A binder to this site on the DUF1659 domain-containing protein from Lentilactobacillus had to satisfy two kinds of chemistry at once. A largely hydrophobic helix offered surface for nonpolar packing, while the loop beside it exposed backbone groups that needed hydrogen-bond partners. All structures here were modeled, so every effect on binding should be read as a prediction.

Target sequence: MSNRAWMKSNVTYTFVGEGHEKGVKHSFAHIAQNVSADQIVDFAGVLKELTGDRVIDATIATTDHVGVE

Starting nanobody: QVQLQESGGGLVQPGGSLRLSCAASGLTSSIPAVGWFRQAPGKEREFVAMIRWGGDSTDYADSVKGRFTISRDNGKNTVYLQMDSLKPEDTAVYYCAAGLYLPGFAGQEELYTSWGQGTQVTVSS

Folding the sequences together gives this model.
Amino acid sequence: MSNRAWMKSNVTYTFVGEGHEKGVKHSFAHIAQNVSADQIVDFAGVLKELTGDRVIDATIATTDHVGVE
Amino acid sequence: QVQLQESGGGLVQPGGSLRLSCAASGLTSSIPAVGWFRQAPGKEREFVAMIRWGGDSTDYADSVKGRFTISRDNGKNTVYLQMDSLKPEDTAVYYCAAGLYLPGFAGQEELYTSWGQGTQVTVSS
Repeated sequence: MSNRAWMKSNVTYTFVGEGHEKGVKHSFAHIAQNVSADQIVDFAGVLKELTGDRVIDATIATTDHVGVE
Repeated sequence: QVQLQESGGGLVQPGGSLRLSCAASGLTSSIPAVGWFRQAPGKEREFVAMIRWGGDSTDYADSVKGRFTISRDNGKNTVYLQMDSLKPEDTAVYYCAAGLYLPGFAGQEELYTSWGQGTQVTVSS
């Protein structure tokens, strides 16, 4: 049985636009396990429509729990 | 145009149950998700549950898993939120919302483009 289990995922996008041409980062918690790059890009498209900014980067951070017993 | 009409809110004792309804019209293949959000006084609005219209895909906030069930009616344009084992912490205005279906991101308010007016749920001893 696996002693390593997914716990949480966050996605961080970098936005570029008027007033922040060097980029500003926003993180979104409570992302499901095993989201694909296509899904992350699709959500970036929603964010682009809402903000008017370009999304130039996305990173995903995943935390797993490891059972030590 | 998506239209949402909520009902079923009220006052209930801790441990009790309520069933919320959301009549949803105008859903399309590009706006197929119906979800519930809630906002307690002085807090940010938070995701509760989502169901994809025309399918069985659901998602729940961790705080309600095992207690709340989202479902839809066959033959009607209605989504239900069955709330069991209610706690005072569940007291909030509950909003029905409709939007994009994006697996893995169901709790992100940015997906939801149409919102109902809200219905009050109060859980008090």

Numbering runs sequentially along each chain, not by an antibody scheme, and all mutations were in the nanobody. Its starting interface came from CDR3. L102, F105, E110 and L111 gathered around the target's helical F43, which Q108 also touched, while P103, G104 and Q108 made hydrogen bonds to the target's Q39, A32 and A29, respectively.

Trial 1 combined R52N with E110L and ranked about level with the starting design, which remained the running best. Position 52, in CDR2, had no steady target contact either way. Leucine at 110 kept the target's F43 and L47 but traded L50 for F28. Elsewhere, L102 lost the target's D42 and P103 lost its hydrogen bond, perhaps offsetting any benefit from the more hydrophobic side chain.

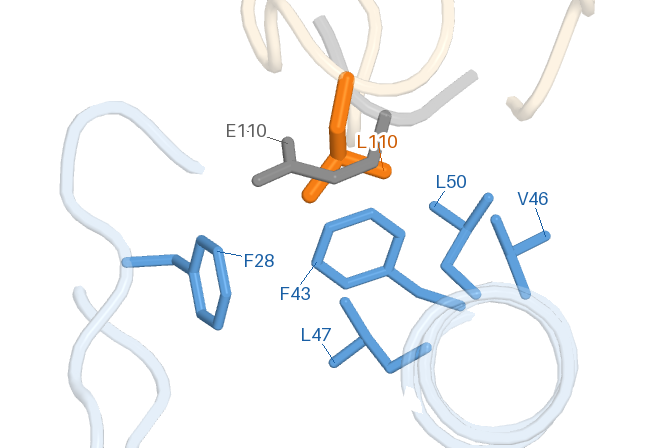
E110L is shown near target F28, F43, L47 and L50, with the old side chain gray, the new one orange and target residues blue. Throughout, dashed lines are the polar contacts of just the one model drawn; the text counts only contacts that most of the models share.

Trial 2, F105Y with L111F, ranked far lower. F105 had packed against the target's I31, Q39, I40 and F43, and L111 against F43 and V46, but the variant could not be placed reliably. A buried hydroxyl or extra bulk on the helix could each have been responsible.

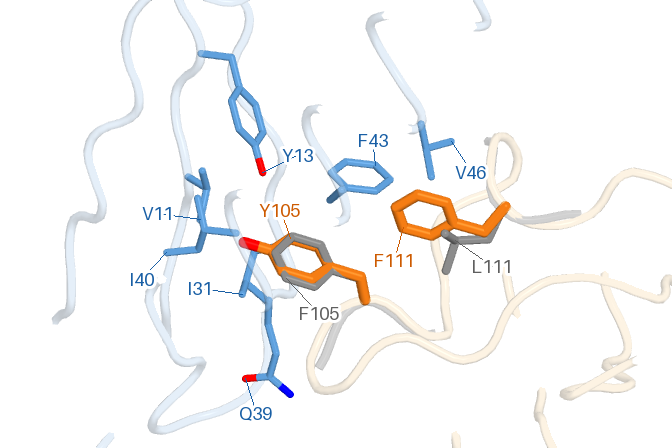
F105Y and L111F are overlaid on the earlier pose, near target I31, I40, F43 and V46.

In trial 3, G104T and F105Y sent computed binding sharply down, with no dependable binding mode. G104 had bonded backbone to backbone with the target's A32, a close approach that may leave little room for threonine. The tyrosine was an equally plausible cause.

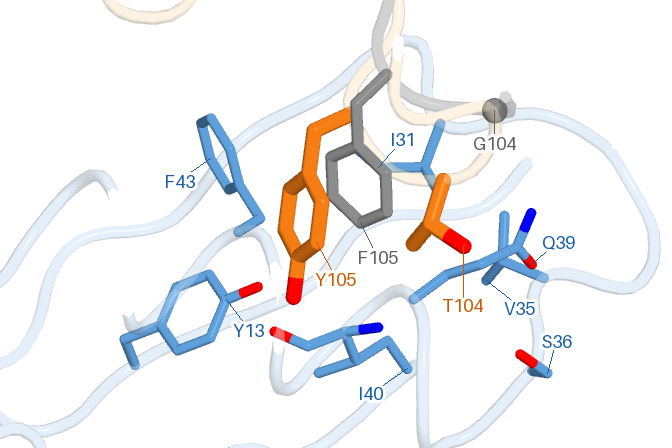
G104T and F105Y are overlaid on the earlier pose, near target I31, V35, Q39 and F43.

Trial 4 paired G104M with E110M and underperformed badly in silico. The model settled on no convincing arrangement, although F105 was unchanged. Methionine might have crowded the target's loop at A32 or altered the packing of position 110 on the helix.

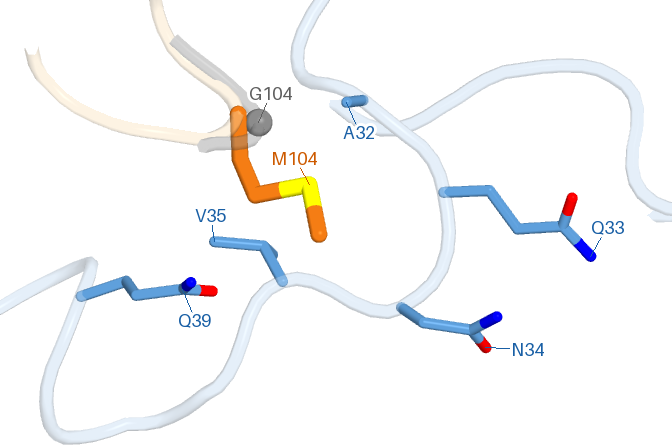
G104M is shown beside target A32, Q33, N34, V35 and Q39.

G104I and F105W, in trial 5, were predicted to be very harmful, and the docking was again uncertain. Both added bulk to neighboring positions that had lain close against the target's loop and helix, so crowding was a reasonable guess.

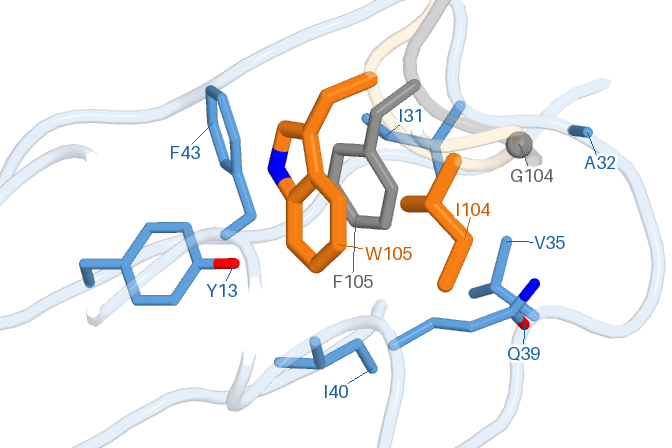
G104I and F105W are overlaid on the earlier pose, near target I31, A32, I40 and F43.

Trial 6 introduced L102I and F105P, which together ranked far lower and left no trustworthy pose. Isoleucine kept the hydrophobic character of the leucine that had rested on the target's D42 and F43. Proline removed an aromatic ring and constrained the backbone, making it the likelier culprit.

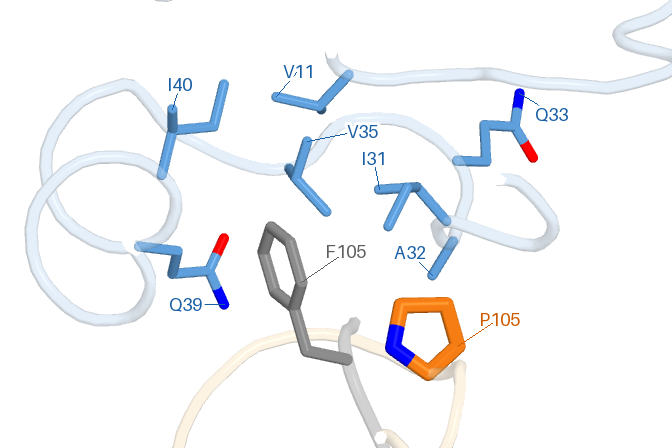
F105P is overlaid on the earlier pose, near target I31, V35, Q39 and I40.

With R52N and G107Y in trial 7, computed binding went up substantially, and this became the running best. N52 still made no steady contact. G107 had made none either, but tyrosine there packed against H30 in the target's loop. An aromatic ring suits a histidine neighbor and probably extended the interface, although G107Y was never tested alone.

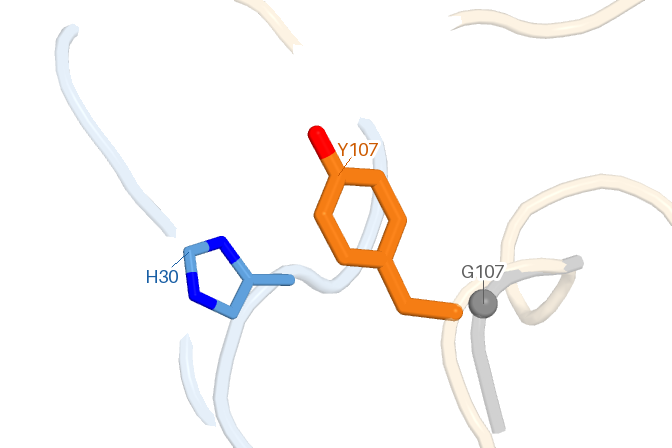
G107Y is shown beside target H30.

Trial 8 added L102T to that design and was predicted to destabilize the complex severely. Where leucine had packed on the target's D42 and F43, threonine only grazed them and Q39, and P103 lost its hydrogen bond to Q39. The smaller, more polar side chain apparently could not support this stretch of CDR3 against the helix.

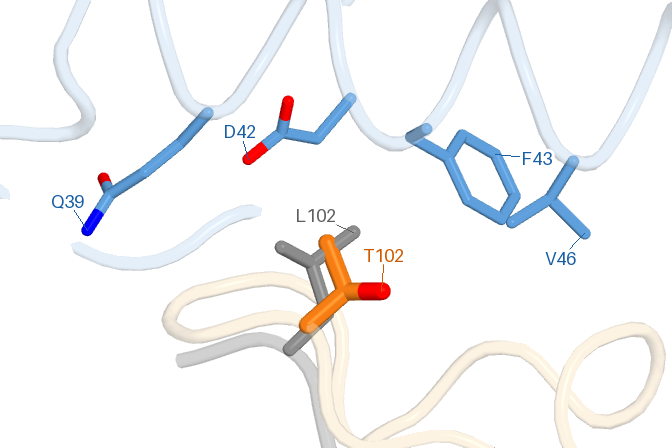
L102T is shown against target Q39, D42, F43 and V46.

F105W alone, in trial 9, ranked far below the running best. Phenylalanine had by then been nestled among the target's I31, V35, Q39, I40 and F43, whereas tryptophan yielded no credible complex. Aromatic character was evidently insufficient, and the larger ring system may not have fitted.

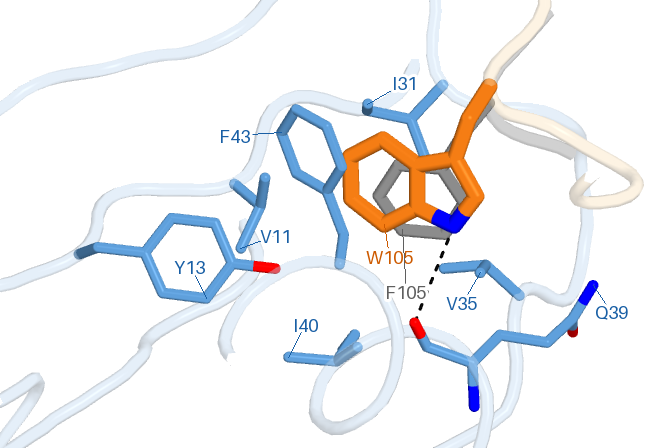
F105W is shown among target I31, V35, Q39, I40 and F43.

Trial 10 made P103V, and computed binding went down. The backbone hydrogen bond to the target's Q39 disappeared, and valine merely brushed V35 and Q39. It seems to have given up proline's interaction without reaching far enough to replace it.

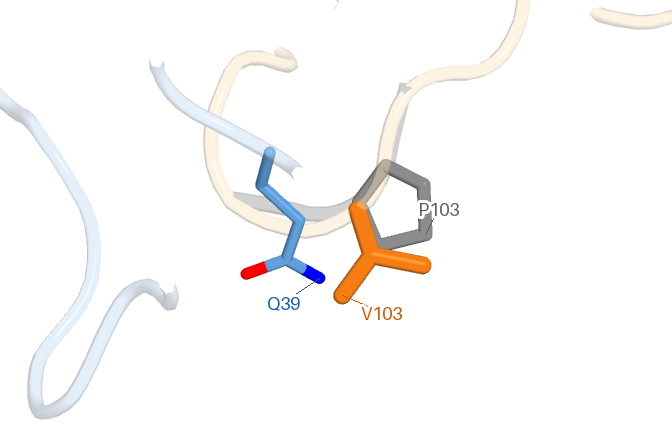
P103V is shown beside target Q39.

E110I underperformed the running best in silico in trial 11. Isoleucine packed on the same target residues as glutamate, F43, L47 and L50, so the contacts did not explain the loss. A nonpolar partner surface was no guarantee that removing a charge would help.

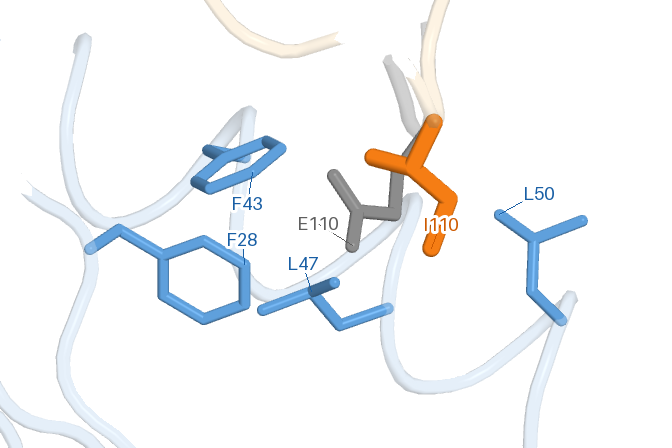
E110I is shown near target F28, F43, L47 and L50.

Trial 12 brought together F105M and L111W, a pair predicted to be strongly harmful. No reliable pose emerged. Methionine replaced a flat ring with a flexible chain, while tryptophan enlarged the residue lying on the target's F43 and V46, and either might have spoiled the fit.

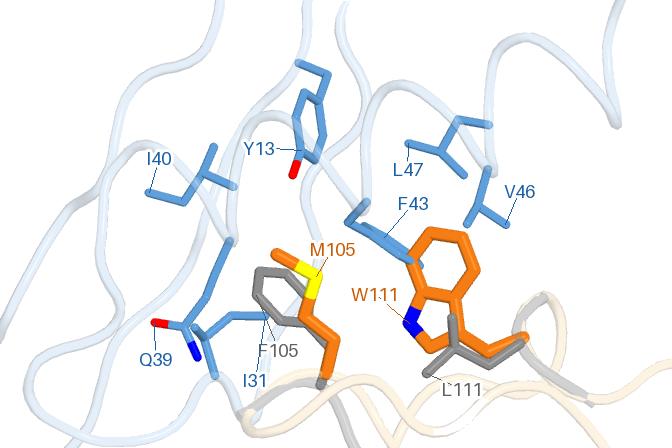
F105M and L111W are overlaid on the earlier pose, near target I31, I40, F43 and V46.

In trial 13, F105M with Q108L also ranked far lower, its placement unresolved. Q108 had packed on the target's F28 and F43 while hydrogen-bonding to the backbone of A29. A leucine side chain cannot make such a bond, but its effect could not be separated from that of methionine.

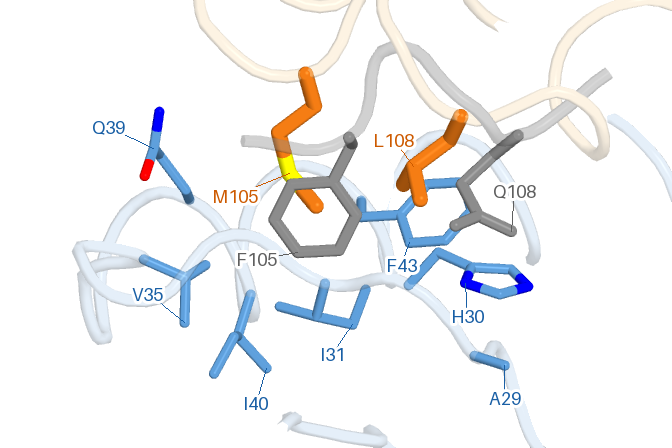
F105M and Q108L are shown near target A29, H30, I31 and F43.

Computed binding fell steeply in trial 14, with F105L alone. Leucine retained hydrophobicity, yet the model could no longer position the nanobody with confidence. The cleft between the target's I31 and F43 seemed to need phenylalanine's shape as well.

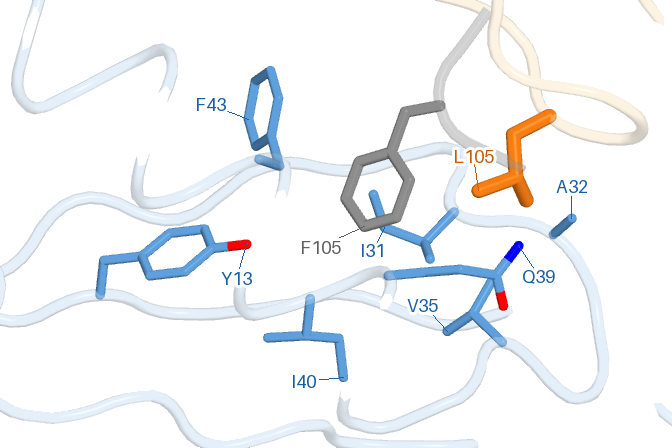
F105L is overlaid on the earlier pose, among target I31, V35, I40 and F43.

Trial 15, F105H, was predicted to destabilize the complex greatly and gave no well-defined pose. Histidine kept a flat ring, but a smaller, polar one, presumably ill suited to the target's I31, V35, I40 and F43. Taken together, the replacements suggested that size, shape and polarity all mattered at 105.

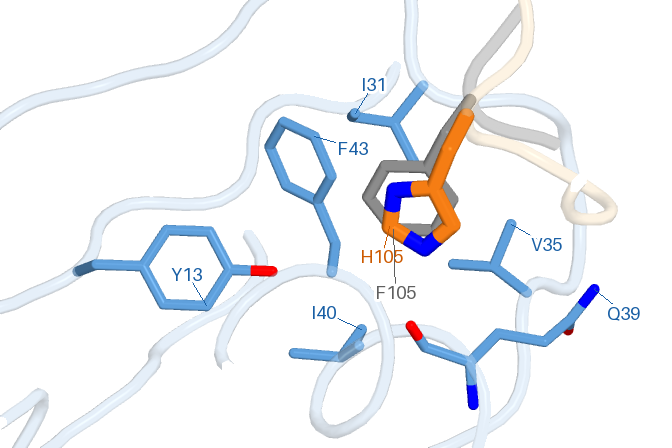
F105H is overlaid on the earlier pose, among target I31, V35, I40 and F43.

P32S and P103Y, in trial 16, outperformed the running best in silico and were carried forward. Position 32, in the nanobody's CDR1, had no steady contact before or after. Y103 exchanged proline's hydrogen bond to the target's Q39 for one to the backbone of Q33 and packed on Q39, which L102 now touched too. Tyrosine's reach and polar tip could explain why it fared differently from valine, though a contribution from P32S could not be excluded.

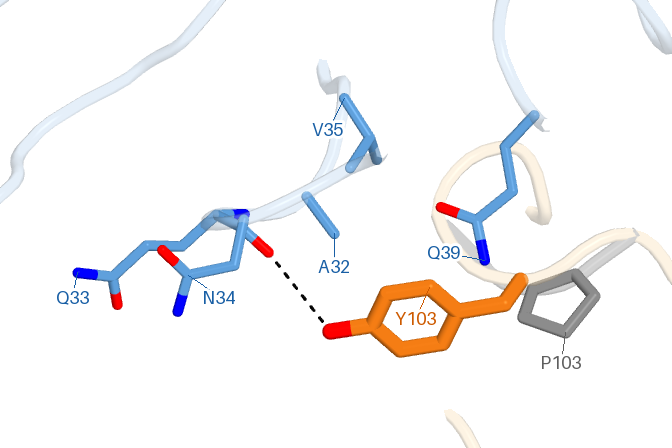
P103Y is shown beside target A32, Q33, N34, V35 and Q39.

Trial 17 added L102I alone, which ranked higher and became the running best. Isoleucine kept leucine's contacts with the target's Q39, D42 and F43, while F105 regained a contact with V35 that had lapsed in the preceding design. The different branching may have subtly reseated CDR3. This also pointed toward F105P as the problem in trial 6, albeit in a different background.

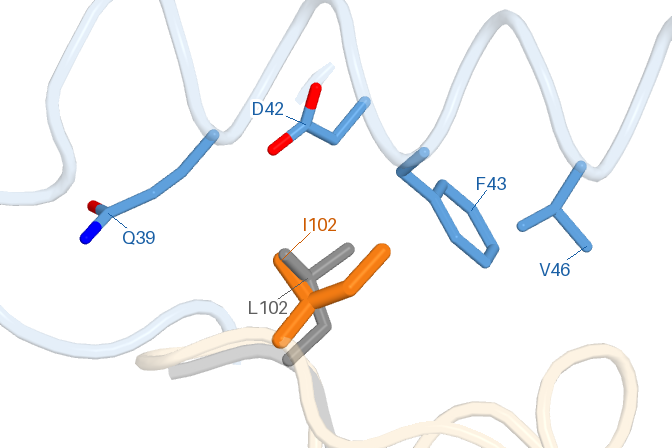
L102I is shown against target Q39, D42, F43 and V46.

That design was the best overall. It carried P32S, R52N, L102I, P103Y and G107Y, ranked far above the start and had a confidently modeled interface.

Final nanobody: QVQLQESGGGLVQPGGSLRLSCAASGLTSSISAVGWFRQAPGKEREFVAMINWGGDSTDYADSVKGRFTISRDNGKNTVYLQMDSLKPEDTAVYYCAAGLYIYGFAYQEELYTSWGQGTQVTVSS

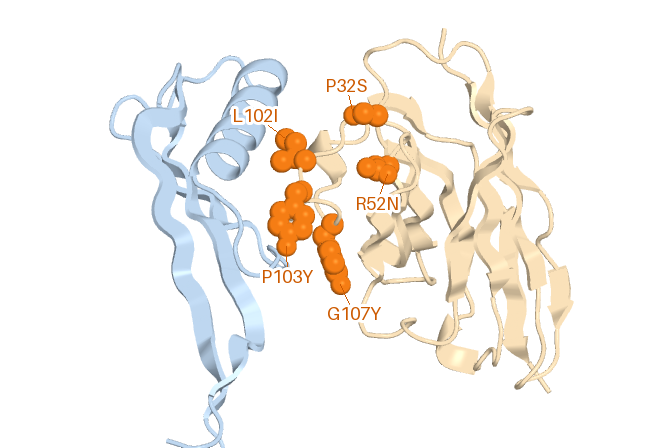
The whole final complex is shown with the target pale blue, the binder pale orange and the side chains that differ from the start as orange spheres.

For this target, the predictions favored a CDR3 anchored by phenylalanine at 105, between the target's loop and helix. Every variant that replaced it ranked far lower. They also favored a substantial aliphatic residue at 102, with isoleucine ahead of leucine and threonine to be avoided. Tyrosines at 103 and 107 appeared to extend the interface, reaching the target's Q33 backbone and H30, respectively, though each arrived with a second mutation.

The modeled interface retained G104 and Q108 for hydrogen bonds to the target's loop backbone, and E110 and L111 for packing along the helix. The case for G104, Q108 and L111 was less direct, since they were only changed in pairs. At 110, added hydrophobicity brought no predicted advantage. Overall, the models favored preserving the close fit around the target's F43 and adding contacts along the neighboring loop.